The target was a DUF5666 domain-containing protein from candidate bacterial phyla: MTLATVPAQAAAVSLLLPQTRTGTVQSVRPVDIHGDRYLDLAVSLDDPGSAPVVGRVGAMECPPDLKPGDRVSLRFTMGVITSVSRA

The starting design was a 91-residue minibinder: SVEEILRRLIREFYEKKGYIEELFDYLRGYESEELRQLRELFYDLQERYRELIRRGPTVEELRDLLRVADYIIAELLEIIEEVERRRRRRQ

This is the structural model for those sequences.
Amino acid sequence: MTLATVPAQAAAVSLLLPQTRTGTVQSVRPVDIHGDRYLDLAVSLDDPGSAPVVGRVGAMECPPDLKPGDRVSLRFTMGVITSVSRA
Amino acid sequence: SVEEILRRLIREFYEKKGYIEELFDYLRGYESEELRQLRELFYDLQERYRELIRRGPTVEELRDLLRVADYIIAELLEIIEEVERRRRRRQ
Repeated sequence: MTLATVPAQAAAVSLLLPQTRTGTVQSVRPVDIHGDRYLDLAVSLDDPGSAPVVGRVGAMECPPDLKPGDRVSLRFTMGVITSVSRA
Repeated sequence: SVEEILRRLIREFYEKKGYIEELFDYLRGYESEELRQLRELFYDLQERYRELIRRGPTVEELRDLLRVADYIIAELLEIIEEVERRRRRRQ
């Protein structure tokens, strides 16, 4: 492995596979886009050394009343958070 | 039935694919890193879809791909709003 050429995408590549990760919500921002409701989330994953994951998820794919500090399970598809449930 | 659900999800995928193509066409000539990344994600989505169909998808697998398509649509609509806002200010 060469350290001089490790791309920023190397960390994101592990999230490209369909998978579920757990973490703690750091922030939640509701957003309306052309009448469809979304949440902009920042989540601190349980994996040590991981940077917070930032993503936009359809509100209907999330539990109600999601707040900072909540424990969640995130489903990733192609690097996109496609579902959120309480952990 | 599962077969009826899969057929509906497949039809939805092609409808969203067509819509995404129209949104990219609307943005022809506009350049940004975000748009480039969305175009790459869209190409990957289509490749993943073709692989999934070849193997025989589950309902949940197709729903996940539809959710990725919806993410792309939402992001493209936001870019279009910003482009239109800038164009109005220059008139």

The site comprised several target strands and adjoining loops. Binder helix 3 lay across the strands, forming salt bridges with target Arg56, Glu61 and Arg75, while helix 2 rested against target loop residue Met78. All structures and binding changes were computed, not measured.

With binder Leu41 to Val and Arg67 to Lys, predicted binding fell sharply. Leu41, in helix 2, had touched target Met78, while Arg67, in helix 3, had paired with target Glu61 and rested on Thr82. Both replacements were conservative but shorter, perhaps too short, although no reliable complex emerged to show this.

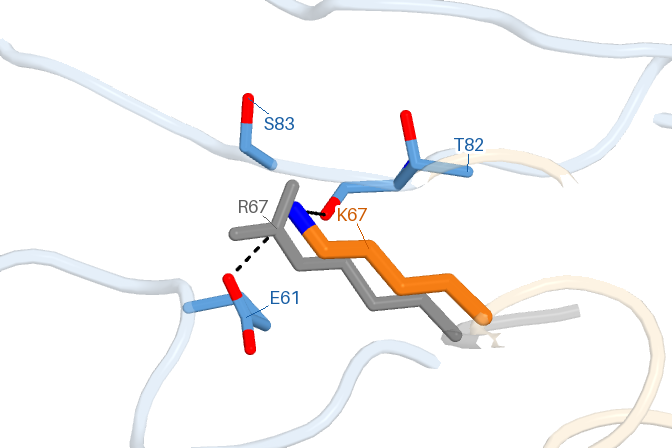
Arg67 to Lys near target Glu61 and Thr82, with the old side chain gray, the new one orange and target residues blue. Dashes in these pictures mark polar contacts in a single prediction; the description keeps to bonds found in a majority of the models.

Following Leu45 to Val, Asp64 to Tyr and Glu78 to Phe, modelled binding was greatly reduced. The binder's placement became uncertain. Leu45 had touched target Met78, and the two helix 3 acids had formed salt bridges with target Arg75 and Arg56, respectively, which neutral rings could not replace.

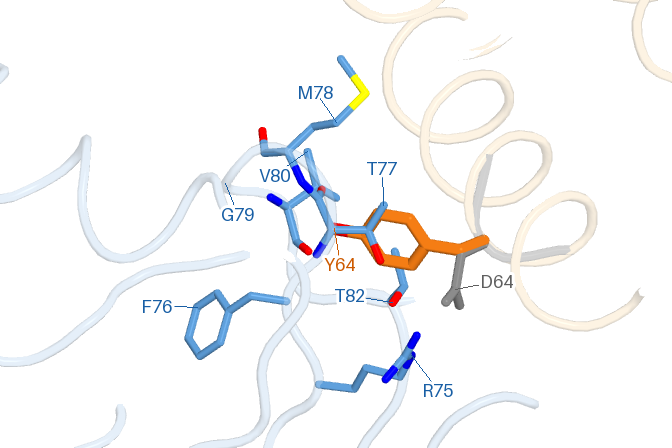
Asp64 to Tyr, overlaid on the earlier pose, near target Arg75, Thr77 and Thr82.

When Asp44 to Gly and Leu45 to Glu were applied, binding was expected to weaken markedly. Both helix 2 positions kept their contact with target Met78, marginal at 44 and close at 45. A charge against methionine, or a helix loosened by glycine, may have been responsible.

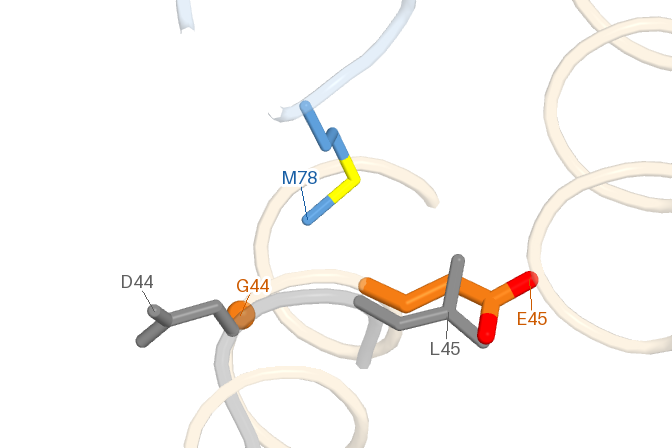
Leu45 to Glu and Asp44 to Gly beside target Met78.

For Leu65 to Ala and Val68 to Arg, predicted affinity declined steeply. In helix 3, Leu65 had only grazed the target, whereas Val68 had sat against target Thr77 and Val80. A long, charged side chain probably fitted poorly there, though no dependable pose was obtained.

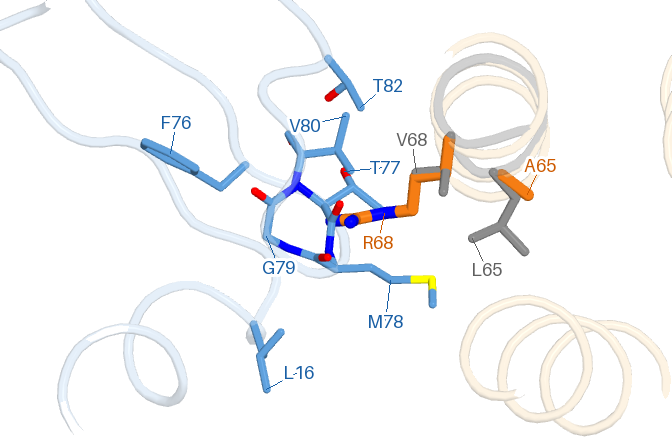
Val68 to Arg and Leu65 to Ala, overlaid on the earlier pose, near target Thr77, Met78 and Val80.

Carrying Glu78 to Arg and Ile80 to Val, the variant was predicted to bind more weakly than the best design so far. The salt bridge from position 78 to target Arg56 gave way to neighbouring positive charges, presumably repulsive, and binder Tyr71 lost its contact with that arginine. Binder position 80 had no consistent target contact either way.

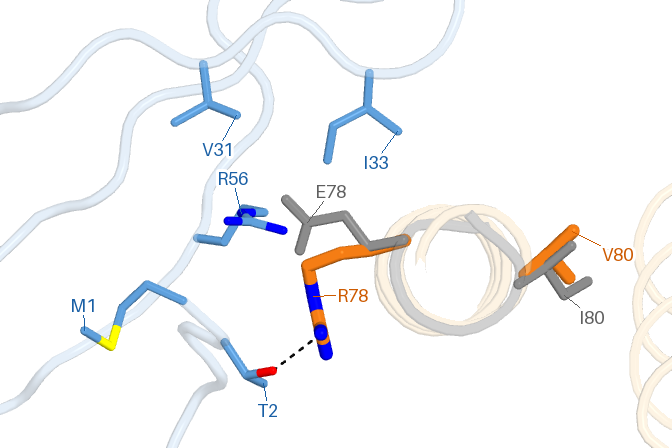
Glu78 to Arg and Ile80 to Val, with target Ile33 and Arg56.

With Leu41 to Pro and Ala74 to Met, computed binding dropped sharply. The complex could not be modelled confidently. Proline may have distorted helix 2 beside target Met78, and methionine may have crowded target Ile33 and Tyr38, where the small helix 3 alanine had fitted.

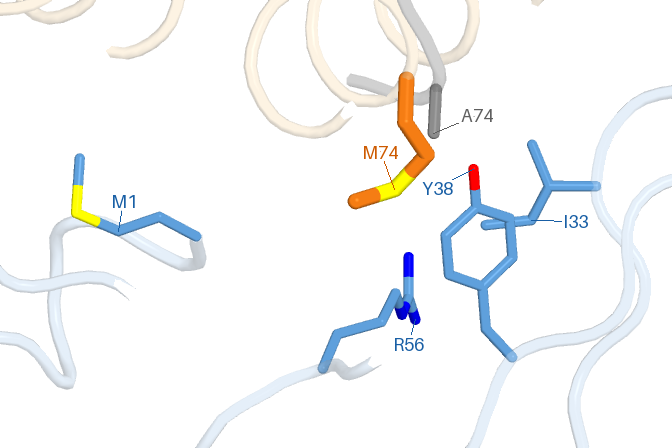
Ala74 to Met near target Ile33 and Tyr38.

Following Asp64 to Tyr and Glu81 to Ala, predicted binding was much reduced. No trustworthy pose resulted. Besides its salt bridge, Asp64 had hydrogen-bonded to target Thr77 and Thr82, a polar cluster probably ill suited to a bulky ring. Alanine could not reproduce the hydrogen bond from Glu81, late in helix 3, to target His34.

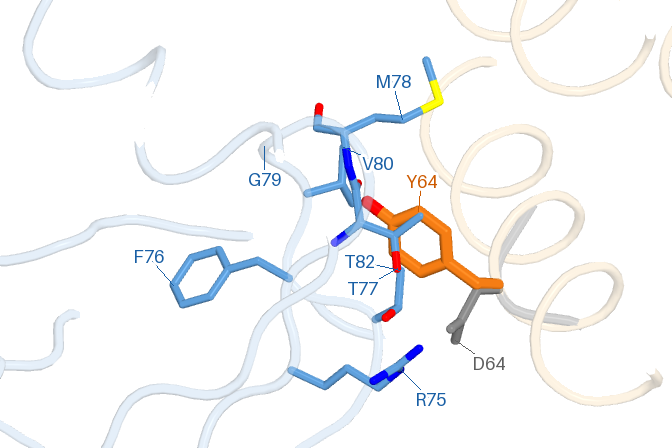
Asp64 to Tyr, placed on the earlier pose, beside target Arg75, Thr77 and Thr82.

When Asp64 to Met and Glu81 to Ser were applied, binding was expected to weaken greatly. The pose was again uncertain. A flexible chain at 64 and a polar one at 81 did not rescue this pair of positions, suggesting that losing one or both carboxylates mattered beyond bulk alone.

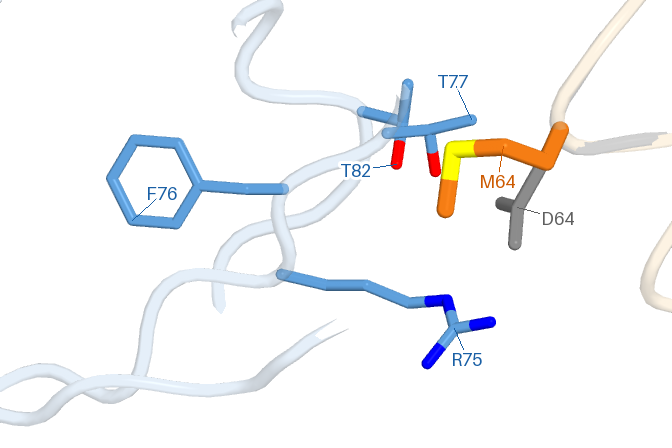
Asp64 to Met, overlaid on the earlier pose, near target Arg75, Thr77 and Thr82.

For Arg48 to Leu, Val68 to Asp and Leu77 to Thr, modelled affinity showed a large decline. Arg48, in helix 2, had touched target Met78, and Leu77, in helix 3, target His34. Burying aspartate against target Val80 was plausibly costly, but without a reliable complex the cause remained unresolved.

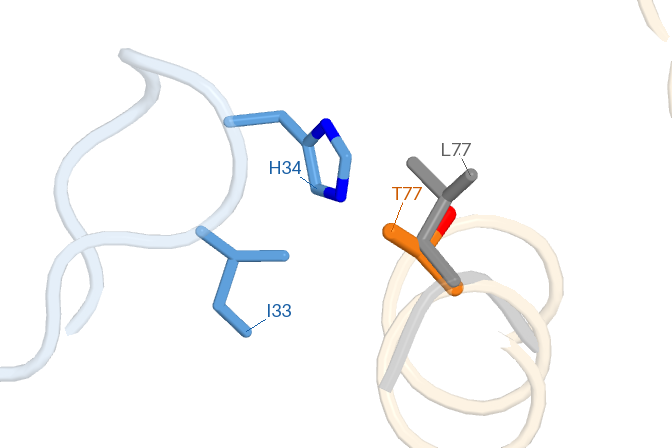
Leu77 to Thr, overlaid on the earlier pose, near target Ile33 and His34.

Carrying Glu75 to Gln and Leu77 to Tyr, the variant was predicted to bind more strongly than the best design so far. At position 75 in helix 3, a hydrogen bond to target Arg56 replaced the salt bridge. Tyr77 stayed against target His34, perhaps offering that ring a better, aromatic partner, although binder Glu81 lost its hydrogen bond there. Both substitutions were carried forward, their separate contributions unknown.

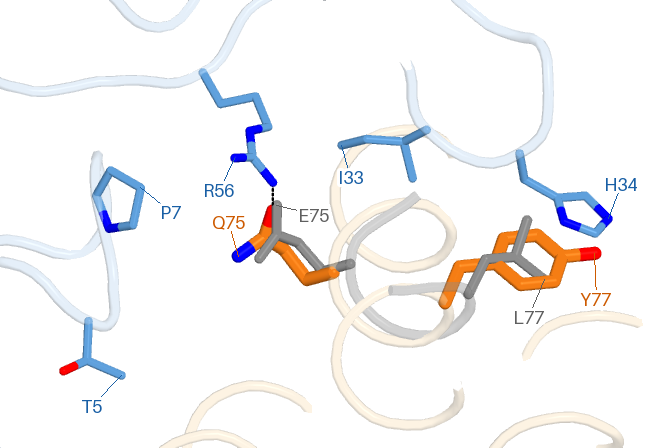
Leu77 to Tyr and Glu75 to Gln, with target His34 and Arg56.

With Asp64 to Lys, Tyr71 to Met and Tyr77 to Ser, predicted binding went down steeply. The binder could not be placed reliably. Lysine would probably repel target Arg75, and the other substitutions removed the rings that had lain against target Arg56, Val80 and His34.

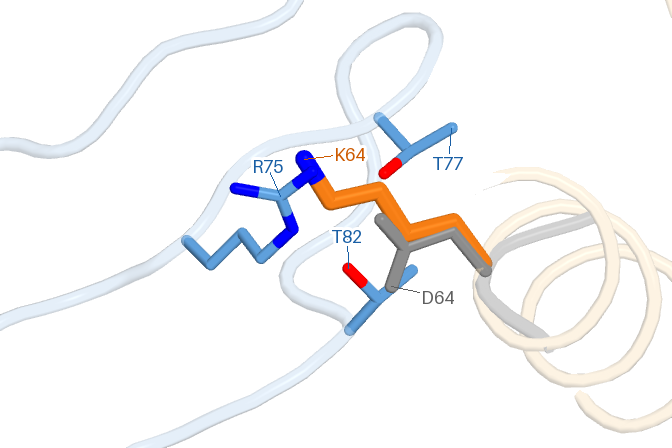
Asp64 to Lys, overlaid on the earlier pose, near target Arg75, Thr77 and Thr82.

Following Gly18 to Arg, Tyr19 to Glu and Glu60 to Gln, modelled binding was enhanced. Positions 18 and 19, in helix 1, made no persistent target contact. In helix 3, Gln60 still rested on target Arg75 but lacked the salt bridge that Glu60 had formed in the best design so far. The contacts did not explain the gain. All three substitutions were retained.

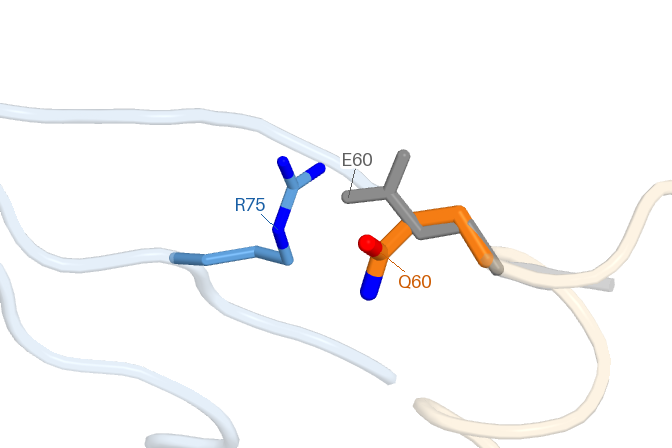
Glu60 to Gln beside target Arg75.

When Gln37 to Asp and Arg48 to Tyr were applied, binding was expected to stay about the same. Tyr48 kept the contact with target Met78, touched target Leu16 and hydrogen-bonded to its backbone, while binder Asp64 gained packing against target Arg75. Position 37, in helix 2, remained outside the interface. The added contacts brought no net benefit, and neither substitution was kept.

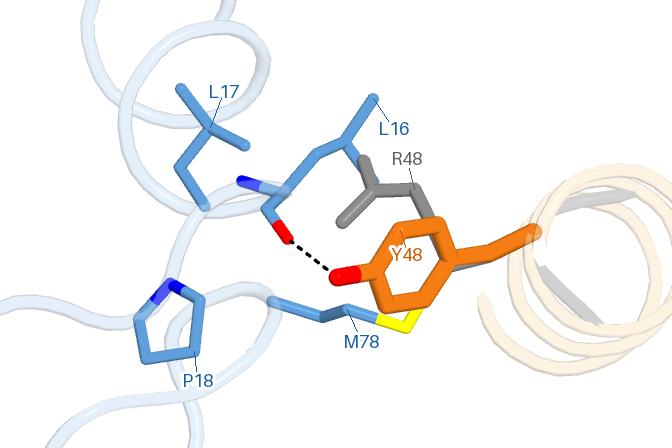
Arg48 to Tyr near target Leu16 and Met78, with the old binder overlaid on the new pose.

For Gln60 to Val, Asp64 to His and Glu78 to Tyr, predicted affinity fell far below that of the best design so far. No credible pose emerged. Losing the acids paired with target Arg75 and Arg56 was a likely cause, though the shorter residue at 60 may have contributed.

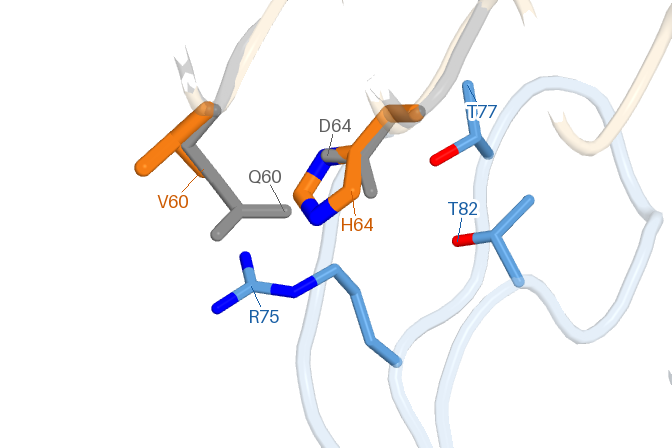
Asp64 to His and Gln60 to Val, overlaid on the earlier pose, near target Arg75, Thr77 and Thr82.

Carrying Asp64 to Leu, Asp70 to Phe and Tyr71 to Gln, the variant was predicted to be a far weaker binder. Its placement was unreliable. Leucine resembled aspartate in size but could not make its polar bonds, and glutamine probably covered target Arg56 and Val80 less well than tyrosine. Asp70, in helix 3, had only brushed target Tyr38.

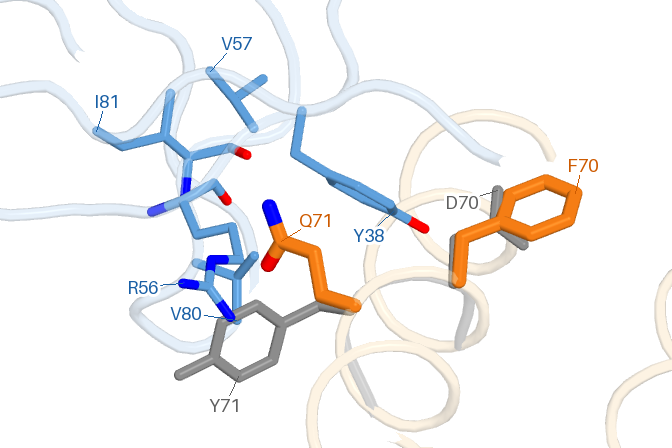
Tyr71 to Gln and Asp70 to Phe, overlaid on the earlier pose, near target Tyr38, Arg56 and Val80.

With Arg48 to Leu, Val68 to Ile and Glu78 to Ser, computed binding fell sharply. The binder shifted, with Leu48 and Leu52 reaching target Leu16 and Ile68 reaching target Met78. Ser78 offered target Arg56 a hydrogen bond instead of a salt bridge. The lost charge or the shift may have outweighed the added nonpolar contacts.

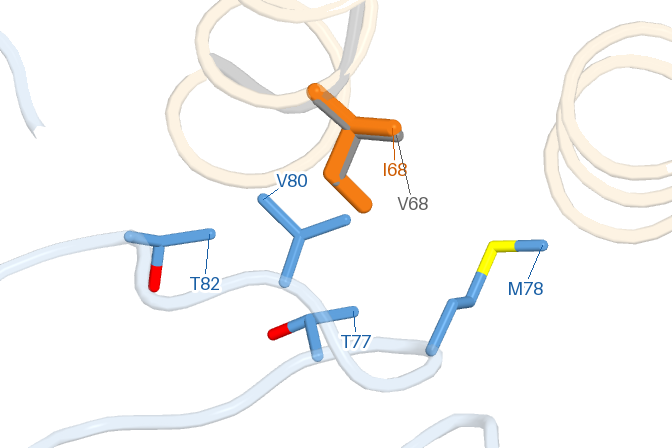
Val68 to Ile near target Thr77, Met78 and Val80, with the old binder overlaid on the new pose.

Following Arg48 to Gly, Asp64 to Glu and Glu78 to Asp, predicted binding was reduced. Both acids kept their salt bridges, but Gly48 scarcely reached target Met78, and binder Leu41 lost contact with that residue as Leu65 gained it. Poorer helix 2 packing was a plausible cause, although the altered acid lengths could not be excluded.

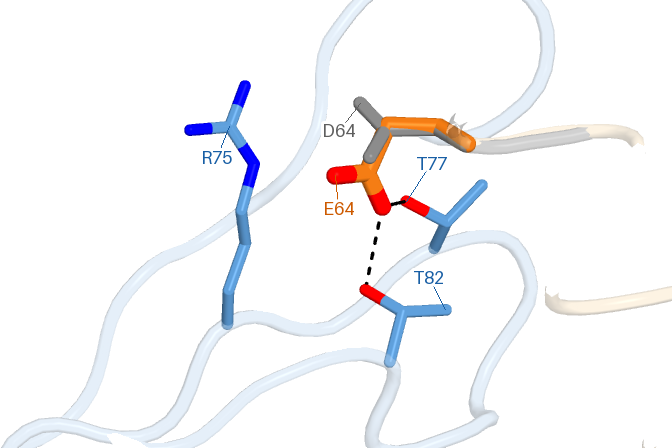
Asp64 to Glu near target Arg75, Thr77 and Thr82, with the old binder overlaid on the new pose.

The best design overall combined Gly18 to Arg, Tyr19 to Glu, Glu60 to Gln, Glu75 to Gln and Leu77 to Tyr. It had a confidently modelled interface and was predicted to bind far better than the starting design.

Its sequence was: SVEEILRRLIREFYEKKREIEELFDYLRGYESEELRQLRELFYDLQERYRELIRRGPTVQELRDLLRVADYIIAQLYEIIEEVERRRRRRQ

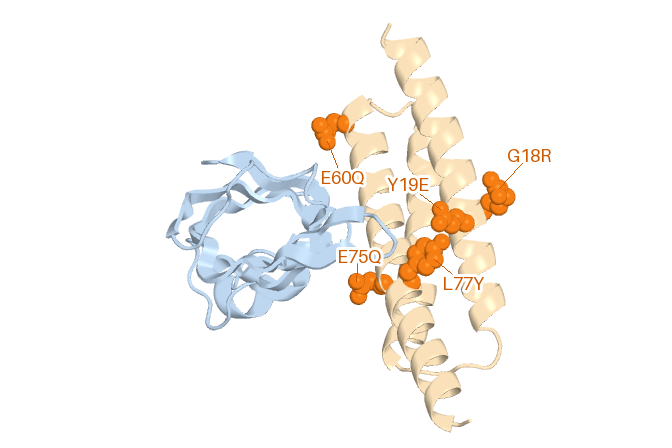
The final complex, with the target pale blue, the binder pale orange and the substituted side chains as orange spheres.

Overall, the predictions favored acids at binder positions 64 and 78, facing target Arg75 and Arg56. Between them, the preferred designs kept Arg67 against target Glu61, compact Val68 and aromatic Tyr71 over target Val80, and small Ala74 beside target Ile33 and Tyr38. Leu41, Leu45 and a large residue at 48, arginine or tyrosine, covered target Met78. Predicted gains accompanied tyrosine at 77 against target His34 and neutral glutamines at 60 and 75, so not every salt bridge was needed. Because no substitution was tested alone, these assignments remained inferences. The predictions disfavored variants that removed the charge at 64 or 78, introduced charge at 45 or 68, or placed glycine or proline in helix 2.